The target is a thioredoxin family protein from Trichomonas vaginalis. Its site combines loops and helices, with a hydrophobic patch bordered by polar and charged residues.

Target sequence: MKEDPAVKTFKGTFEELKALVQQSHKLFVVDFFANWAIPSKRLLPHLSEIAKEHPDVEVIRIDIDKNEDISDHYQIVSVPHIKLLKSVTNNDFMEVAFVNGCQPDAIRSKIAQFN

The starting binder is an antibody Fv: VH: EVKLEESGGGLVQPGGSMKLSCAASGFPNGIKQVDWVRQSPEKGLEWVAEIVLIGRRIAIHYAESVKGRFTVSRDDSKSSVYLQMNSLRAEDTGIYYCSGDNMEYWGQGTLVTVSA VL: QVVLTQSPGIMSASPGEKVTITCSASSSGDDFYWFQQKPGTSPKLWIYSTDFLMSGVPARFRGSGSGTSYSLTISRMEAEDAATYYCQQRSYSYATFGGGTKLEIK

Co-folded model of the target and the binder:
């Protein structure tokens, strides 16, 4: 799976993810992916398109096999799993939506709703 | 070189038990997701259960028709997944396949016959 | 308890004809697949995530759909396409197959 400059792979801890989202005023689109899952591999080009369509949104992805801390925190049970995260006023953040599976248009719809 | 091979099928009486095995080989990072699927002339393909390894967590789900009677497990040291079938019924008769990694890979199937 | 209704159950097509197989779900799911199966063999994943062809699947095949309505189309029937096709809907906790469509060559 190739790195895409518009879609960065996050490699930090859950606390680092939390800090990243809290410090940003952007909506985060977070793709929980696995290299062994064909739908995850197929979603990446679409996420790249989505990131370019929405420069006001941060699109990142997290390898569930290499980031067990975050995967366990969110209790990920299927891939790809896409969470939309947004900071809140109490130095926290919340999941405002999710999408299961390789559904690029569903992701676009959630961005339109919650951005 | 990726292979899945089912074994353990055969004839069993209603109310009996049977354990199927799915042996995996050739998966570079080990098998991550296995689905059990069965097939009969009357019903065609029927999803039975899944077991998936997400990081260090295991997620398991069952079809309603088998919930409470069937149990899926894995033994990574043997590269194998198992389907324990209890309280078998005639409607459980069929060819049982294991399939791997988003159903990209399929074994040849093993026949289970539940008959008096 | 999602039910997939696949149509037609059996159909025949001449070489070069366009073929459309439909699949209707009682409610929406997370992902949608198509499988091909020939007699005496295991099913093969044919189309995944609605419209992505598996490696080795001829370009004449196309998947489409959203929500509860999906289709598999063959632009020009070939003899090797004769098989039974199954649709499948997945969610995080279940998968369910359609009843199958037996596609025969005339």
């Amino acid at each position: 799976m190739k790195e895409d400059p518009a879609v960065k792979t996050f490699k930090g801890t859950f606390e680092e993810l939390k800090a990243l989202v809290q410090q940003s005023h952007k909506l985060f689109v977070v793709d929980f992916f696995a290299n062994w899952a064909i739908p995850s591999k197929r979603l990446l080009p679409h996420l790249s398109e989505i990131a370019k369509e929405h420069p006001d949104v941060e699109v990142i992805r997290i390898d569930i096999d290499k980031n067990e801390d975050i995967s366990d925190h969110y209790q990920i049970v299927s891939v790809p799993h896409i969470k939309l995260l947004k900071s809140v006023t109490n130095n926290d953040f919340m999941e405002v939506a999710f999408v299961n599976g390789c559904q690029p248009d569903a992701i676009r719809s959630k961005i339109a709703q919650f951005n | 070189e990726v292979k899945l091979e089912e074994s353990g099928g055969g004839l069993v009486q209603p109310g009996g038990s049977m354990k199927l095995s799915c042996a995996a080989s050739g998966f570079p990072n080990g098998i991550k997701q296995v689905d059990w699927v069965r097939q009969s002339p009357e019903k065609g393909l029927e999803w039975v259960a899944e077991i998936v390894l997400i990081g260090r967590r295991i997620a398991i789900h069952y079809a309603e028709s088998v919930k409470g009677r069937f149990t899926v497990s894995r033994d990574d040291s043997k590269s194998s997944v198992y389907l324990q079938m209890n309280s078998l019924r005639a409607e459980d008769t069929g060819i049982y396949y294991c399939s791997g990694d988003n159903m990209e890979y399929w074994g040849q199937g093993t026949l289970v016959t539940v008959s008096a | 308890q999602v039910v997939l209704t696949q149509s037609p159950g059996i159909m025949s097509a001449s070489p070069g004809e366009k073929v459309t197989i439909t699949c209707s779900a009682s409610s929406s799911g997370d992902d949608f697949y198509w499988f091909q199966q020939k007699p005496g063999t295991s099913p093969k994943l044919w189309i995944y995530s609605t419209d992505f062809l598996m490696s080795g699947v001829p370009a004449r095949f196309r998947g489409s759909g959203s929500g509860t309505s999906y289709s598999l189309t063959i632009s020009r029937m070939e003899a090797e396409d004769a098989a039974t096709y199954y649709c499948q809907q997945r969610s995080y906790s279940y998968a369910t197959f359609g009843g199958g469509t037996k596609l025969e060559i005339k």

Binder residues are marked HC or LC for heavy or light chain, and unmarked residues belong to the target. Numbering is sequential along each chain. The hydrophobic patch includes W36, I38, P39, I64, V77 and V79. Around it lie the acidic D65, E68 and D72, a helix bearing R42 and H46, and the stretch from N100 to Q103.

All structures and binding effects here are model predictions, so experiments might show something different. Each variant is compared with the parent sequence, the best design so far, and its swaps carry forward only if it becomes the new parent.

What happens when HC Q33Y, HC L53N and LC D31M are made together?

Computed binding goes down sharply. In the parent, HC Q33 in CDR-H1 rests on W36, HC L53 grazes W36 and D65, and LC D31 brushes P39, G101 and C102. The variant has no reliable modelled position on the target, so contacts cannot show which swap is responsible.

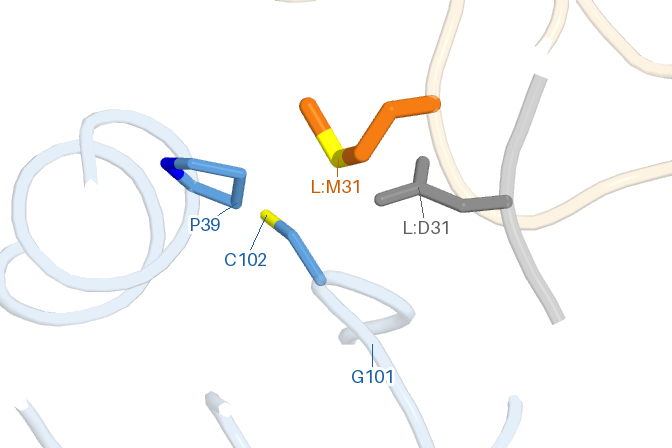
LC D31M is shown with the old side chain in gray, the new one in orange, and target residues P39, G101 and C102 in blue. Dashes in these pictures mark polar contacts in a single prediction; the discussion ignores those that don't recur across predictions.

How does a variant with HC R57Y, LC D30S and LC Y48H fare?

It is a poorer predicted binder. HC R57 in CDR-H2 lies against D72 and Q75 and hydrogen-bonds to the I76 backbone, whereas tyrosine meets V77 instead. LC S30 loses the bonds to N100 and Q103, and the framework residue LC H48 keeps I38 but releases R42. The binder also shifts, and the lost hydrogen bonds plausibly account for the decline.

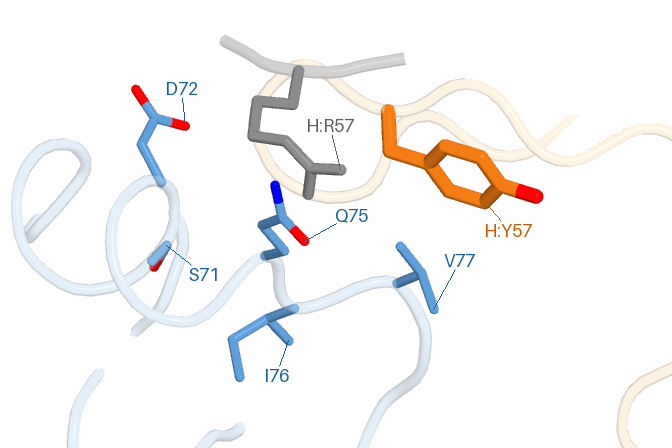
HC R57Y is shown with D72, Q75, I76 and V77.

What do HC M103Q and LC F52Y do?

Predicted affinity is about the same, and the parent sequence stays. HC position 103 in CDR-H3 makes no lasting target contact with either side chain. In CDR-L2, LC Y52 keeps a ring against R42 and adds a hydrogen bond to H46, without an evident net benefit in this pairing.

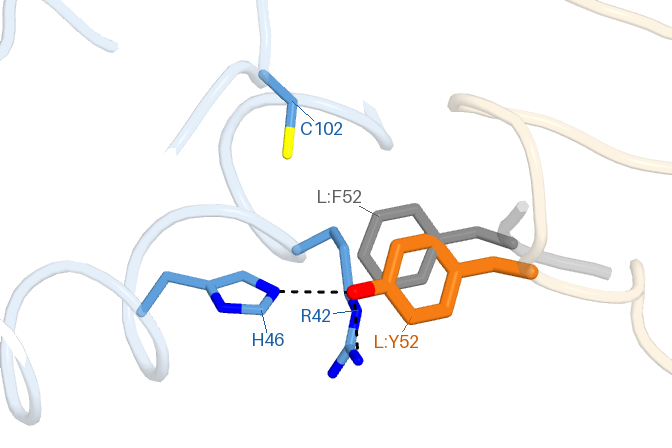
LC F52Y appears with R42, H46 and C102.

What is the effect of HC L53M with LC S49E?

The modelled interaction gets much weaker. HC M53 remains at the fringe of W36. LC E49 keeps serine's contact with C102 and reaches P39, while LC M54 loses I38. Placing a larger, charged group against this nonpolar surface may be costly, though neither swap is tested alone.

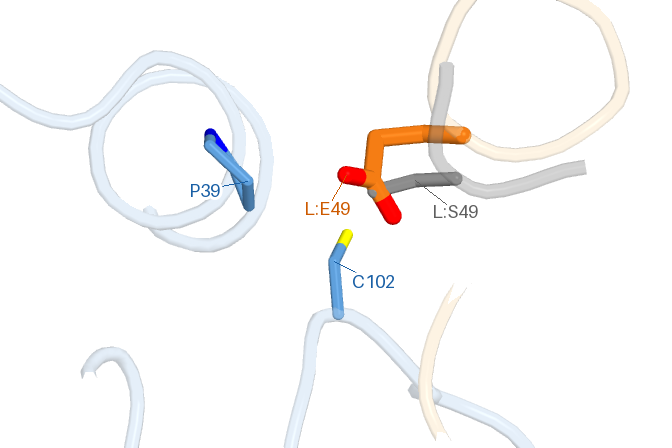
LC S49E is shown beside P39 and C102.

How does the design respond to HC I54V and LC G29E?

Predicted affinity is far lower. HC I54 in CDR-H2 nestles among W36, I64, I76 and V77, while LC G29 in CDR-L1 only skims Q103. The variant cannot be placed with confidence. Valine may underfill the hydrophobic patch, or replacing glycine may strain the light-chain loop.

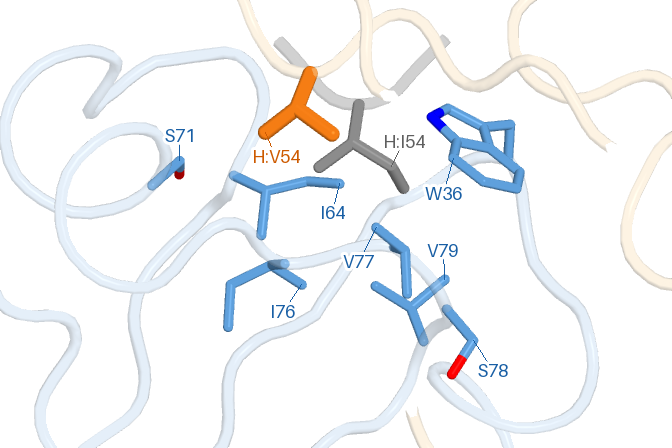
HC I54V is drawn with W36, I64, I76, V77 and V79.

What comes of pairing HC D101E with LC D30S?

The pair is expected to hurt binding badly. HC E101 in CDR-H3 still leans on W36, but LC S30 gives up the hydrogen bonds to N100 and Q103. Elsewhere, HC R57 loses D72 and LC Y92 loses V77, suggesting that modest chemical changes can loosen other parts of the interface.

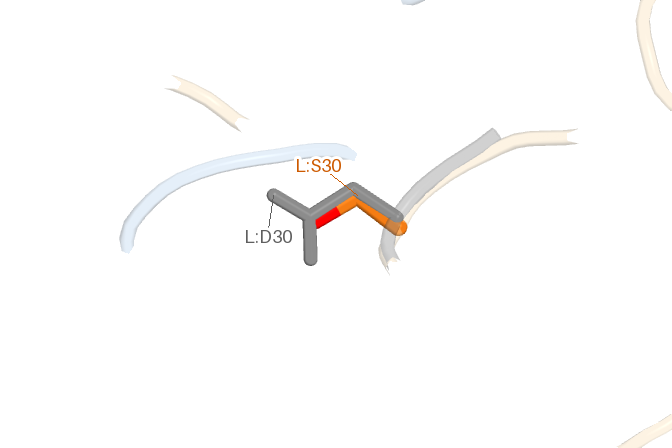
LC D30S is shown with the old binder laid onto the new pose and no target residue near enough to draw.

Where do HC D101L and LC S49M take the design?

Computed binding drops steeply. The parent's HC D101 touches W36 and its LC S49 touches C102, but no dependable complex emerges for the variant. Making both residues hydrophobic does not appear to suit these spots, despite their nonpolar neighbours.

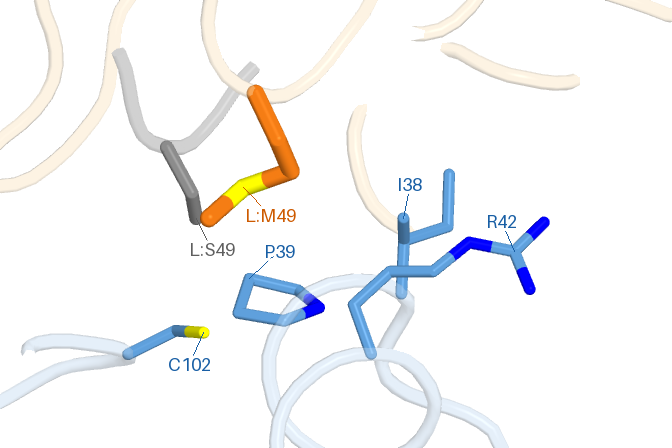
LC S49M is shown with I38, P39, R42 and C102.

What happens with the neighbouring swaps LC Y48I and LC S49W?

This variant is a much poorer predicted binder. LC Y48 lies against I38 and R42 and hydrogen-bonds to R42, which an isoleucine side chain cannot do. Tryptophan may also crowd the place that LC S49 occupies beside C102. Both explanations are inferences, since the variant's placement is uncertain.

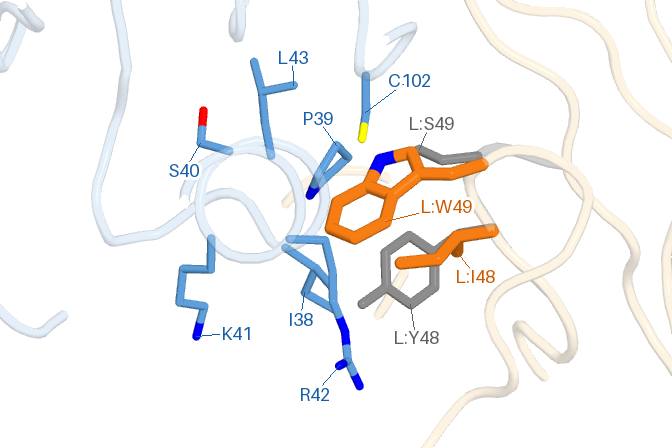
LC Y48I and LC S49W are laid onto the earlier design's pose near I38, P39, R42 and C102.

How do HC R56Y and LC S49R affect the interaction?

The modelled interaction becomes far weaker. Tyrosine cannot reproduce the salt bridges from HC R56 in CDR-H2 to E68 and D72, and arginine replaces the small LC S49 beside C102. No trustworthy arrangement is found. Glutamate, methionine, tryptophan and arginine at LC position 49 all accompany large losses, which suggests limited room, although each comes with another swap.

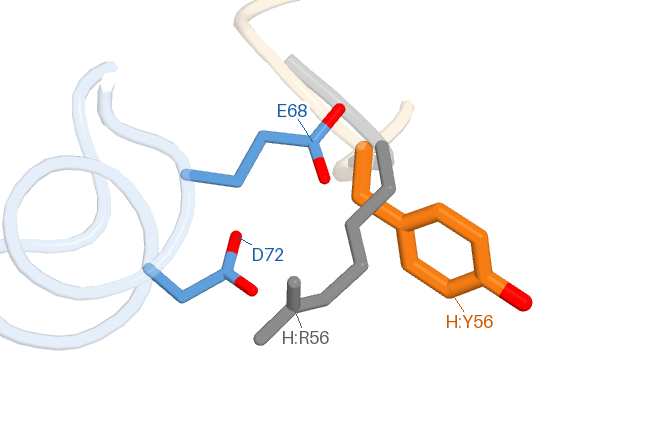
HC R56Y is laid onto the earlier design's pose beside E68 and D72.

What follows from HC G55T, HC R57L, HC D101L and HC E104R?

Predicted affinity falls a long way. In the parent, the HC G55 backbone bonds to D65, HC R57 bonds to the I76 backbone, and HC D101 and HC E104 touch W36 and I38 respectively. The swaps alter charge in both loops and remove a flexible glycine, but without a reliable structure the cause stays open.

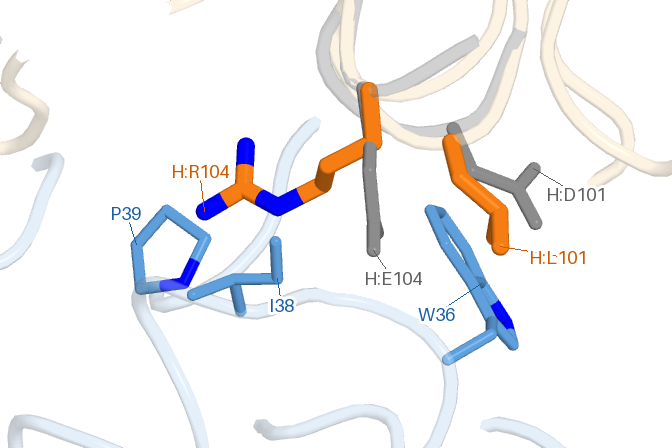
HC E104R and HC D101L are laid onto the earlier design's pose with W36, I38 and P39.

What is the result of HC K32W with LC M54V?

These swaps are expected to hurt considerably. HC K32 in CDR-H1 sits against W36, and LC M54 in CDR-L2 against I38. The variant's binding position is unresolved. A rigid indole may fit beside W36 less easily than flexible lysine, and valine has less reach than methionine.

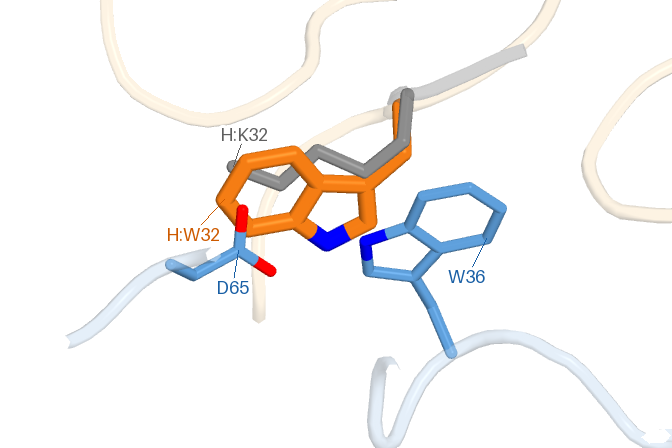
HC K32W appears with W36 and D65.

How does HC N102H perform alongside LC G29H, LC D30G and LC Y92W?

Computed binding goes down markedly. HC H102 keeps P39 and adds contact with W36 and a bond to the V79 backbone, while LC W92 in CDR-L3 stays on V77. However, LC H29 and LC G30 make no persistent contact. Losing the CDR-L1 bonds to N100 and Q103 may outweigh the heavy chain's new contacts.

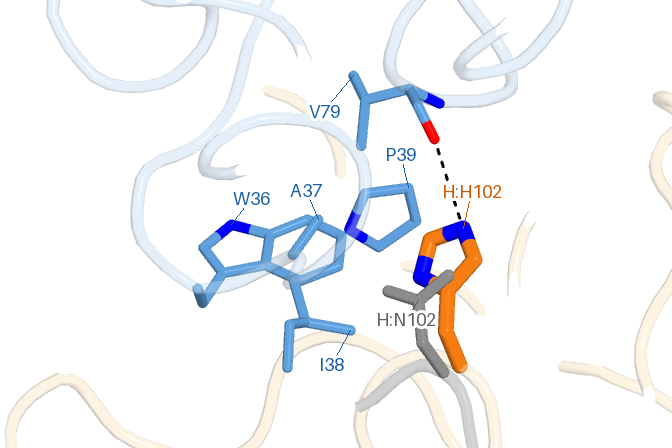
HC N102H is shown with W36, A37, I38, P39 and V79.

What happens with HC I54L, HC R56S, HC E104Q and LC F52Y?

The modelled interaction gets stronger, and this variant becomes the parent sequence. HC L54 keeps W36, I64 and V77 while trading I76 for V79. HC Q104 stays on I38 without a charge, and LC Y52 hydrogen-bonds to H46. HC S56 surrenders the salt bridges to E68 and D72, so these seem dispensable here, as do the lost contacts of LC M54 with I38 and LC Y92 with V77. Leucine's fit or a neutral neighbour for I38 may explain the gain, but no swap is isolated.

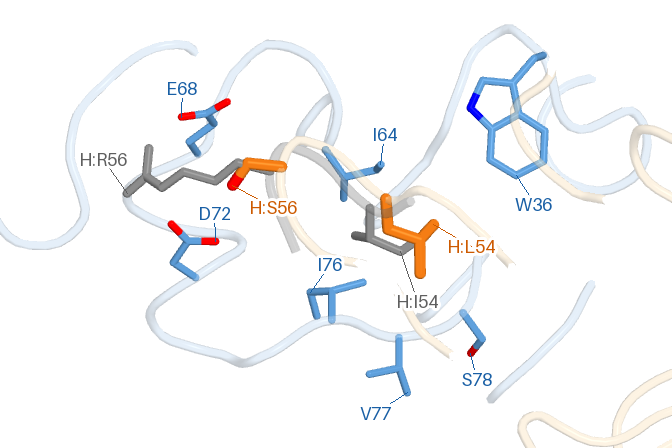
HC I54L and HC R56S are shown with W36, I64, E68, D72, I76 and V77.

What do HC N102L and LC Y52D do to this parent?

Predicted affinity is lower. HC L102 extends its contact from P39 to W36 and A37, and HC Q104 gains a bond to the W36 backbone. LC D52 remains against R42 but loses the bond to H46. Opposite charge may be a poor substitute for a ring beside R42, or HC position 102 may prefer a polar group.

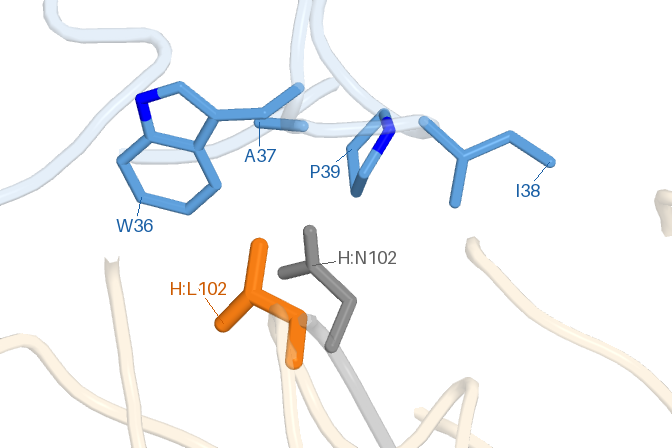
HC N102L is drawn with W36, A37, I38 and P39.

How does the combination of HC D101Q and LC D31E fare?

It is a better predicted binder, and both swaps carry forward. LC D31 in CDR-L1 only brushes P39 and C102, whereas the longer glutamate settles against P39 and G101 and hydrogen-bonds to the C102 backbone. HC Q101 touches W36 more lightly than aspartate does. The added reach is a plausible cause, though removing a charge beside W36 could also contribute.

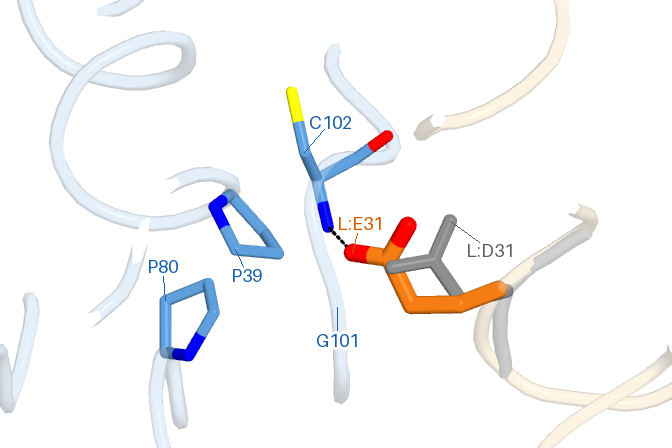
LC D31E is shown with P39, P80, G101 and C102.

What is the effect of HC R57H, LC E31A and LC Y92G?

The modelled interaction weakens greatly. HC H57 loses the bond to the I76 backbone, LC A31 loses the bond to C102, and LC G92 merely skims S78. The bonds from HC G55 to D65 and from HC N102 to the I38 backbone also disappear. New contacts from LC S93 to V77 and HC S56 to E68 apparently cannot compensate.

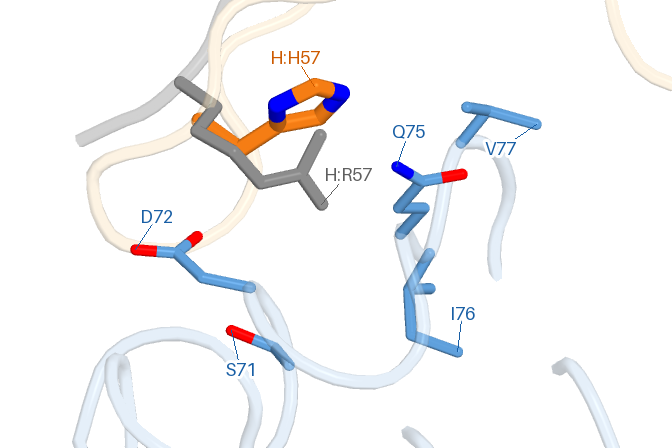
HC R57H appears with D72, Q75, I76 and V77.

What comes of HC N102T, HC M103Q and LC Y92P?

Computed binding goes up, making this the new parent sequence. HC T102 keeps P39 and the bond to the I38 backbone while adding W36 and A37, as might suit a side chain with both a hydroxyl and a methyl group. LC P92 rests on S78 and N100, which tyrosine only grazes. HC Q103 still has no stable contact, but HC Q104 gains a bond to the W36 backbone and LC S49 regains C102. The gain may reflect a closer fit of both CDR3 loops.

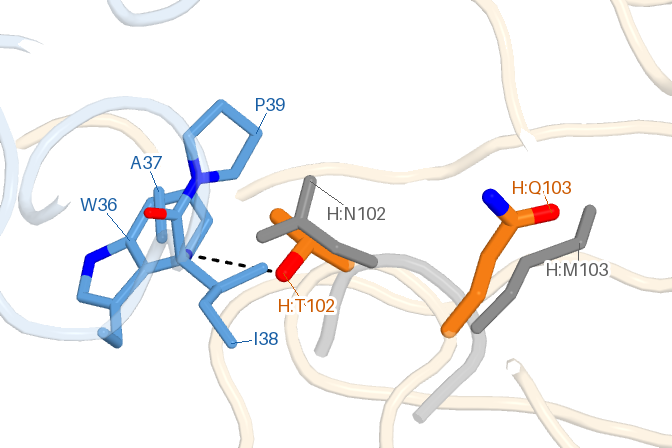
HC N102T and HC M103Q are shown with W36, A37, I38 and P39.

How does the design respond to HC L54Y and LC D30E?

Predicted affinity is much lower, so the parent is kept. HC Y54 adds I76, S78 and a bond to the V77 backbone. LC E30 bonds to N100 but loses the backbone bond to Q103, while LC S49 leaves C102 and LC P92 leaves S78. The larger side chains may gain local contacts at the expense of the light chain's fit.

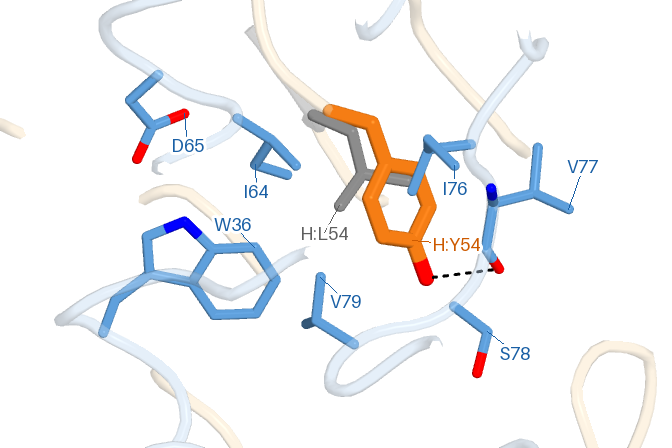
HC L54Y is drawn with W36, I64, I76, V77, S78 and V79.

The best design overall is a far better predicted binder than the start, with a confidently modelled interface. It carries HC I54L, HC R56S, HC D101Q, HC N102T, HC M103Q, HC E104Q, LC D31E, LC F52Y and LC Y92P.

Its sequence is: VH: EVKLEESGGGLVQPGGSMKLSCAASGFPNGIKQVDWVRQSPEKGLEWVAEIVLLGSRIAIHYAESVKGRFTVSRDDSKSSVYLQMNSLRAEDTGIYYCSGQTQQYWGQGTLVTVSA VL: QVVLTQSPGIMSASPGEKVTITCSASSSGDEFYWFQQKPGTSPKLWIYSTDYLMSGVPARFRGSGSGTSYSLTISRMEAEDAATYYCQQRSPSYATFGGGTKLEIK

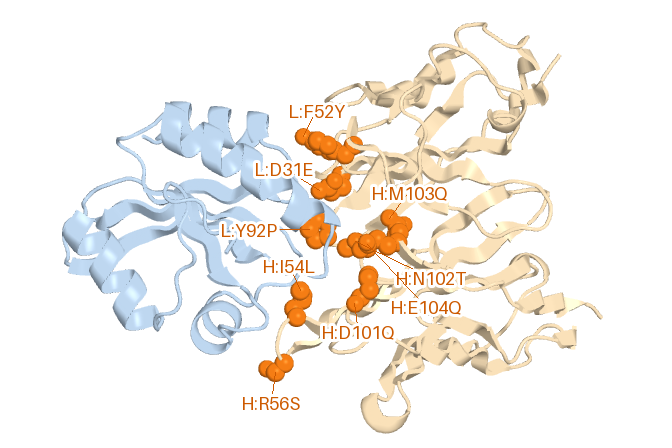
The whole final complex is shown with the target in pale blue, the binder in pale orange, and side chains that differ from the start as orange spheres.

Because the swaps come in groups, the preferences at single positions are inferences. On the hydrophobic patch, the predictions favor a medium-sized aliphatic residue such as HC L54 against W36, I64, V77 and V79, with HC K32 and HC Q33 retained beside W36. Along W36 to P39, they favor neutral polar side chains in CDR-H3: HC Q101, HC T102 and HC Q104.

They also favor hydrogen bonds to the target's backbone, from HC R57 to I76, HC T102 to I38, HC Q104 to W36 and LC E31 to C102. Around the edge, the preferred design keeps HC G55 at D65 and LC D30 at N100 and Q103, sets the aromatic LC Y48 and LC Y52 against R42, and places a compact LC P92 against S78 and N100.

The predictions argue against enlarging LC S49, replacing LC D30 or HC R57, or putting valine or tyrosine at HC position 54, since every variant that does so has lower computed binding. Salt bridges to E68 and D72 appear optional, and extra contacts on one chain seem to be a poor trade when the other chain loses its hold.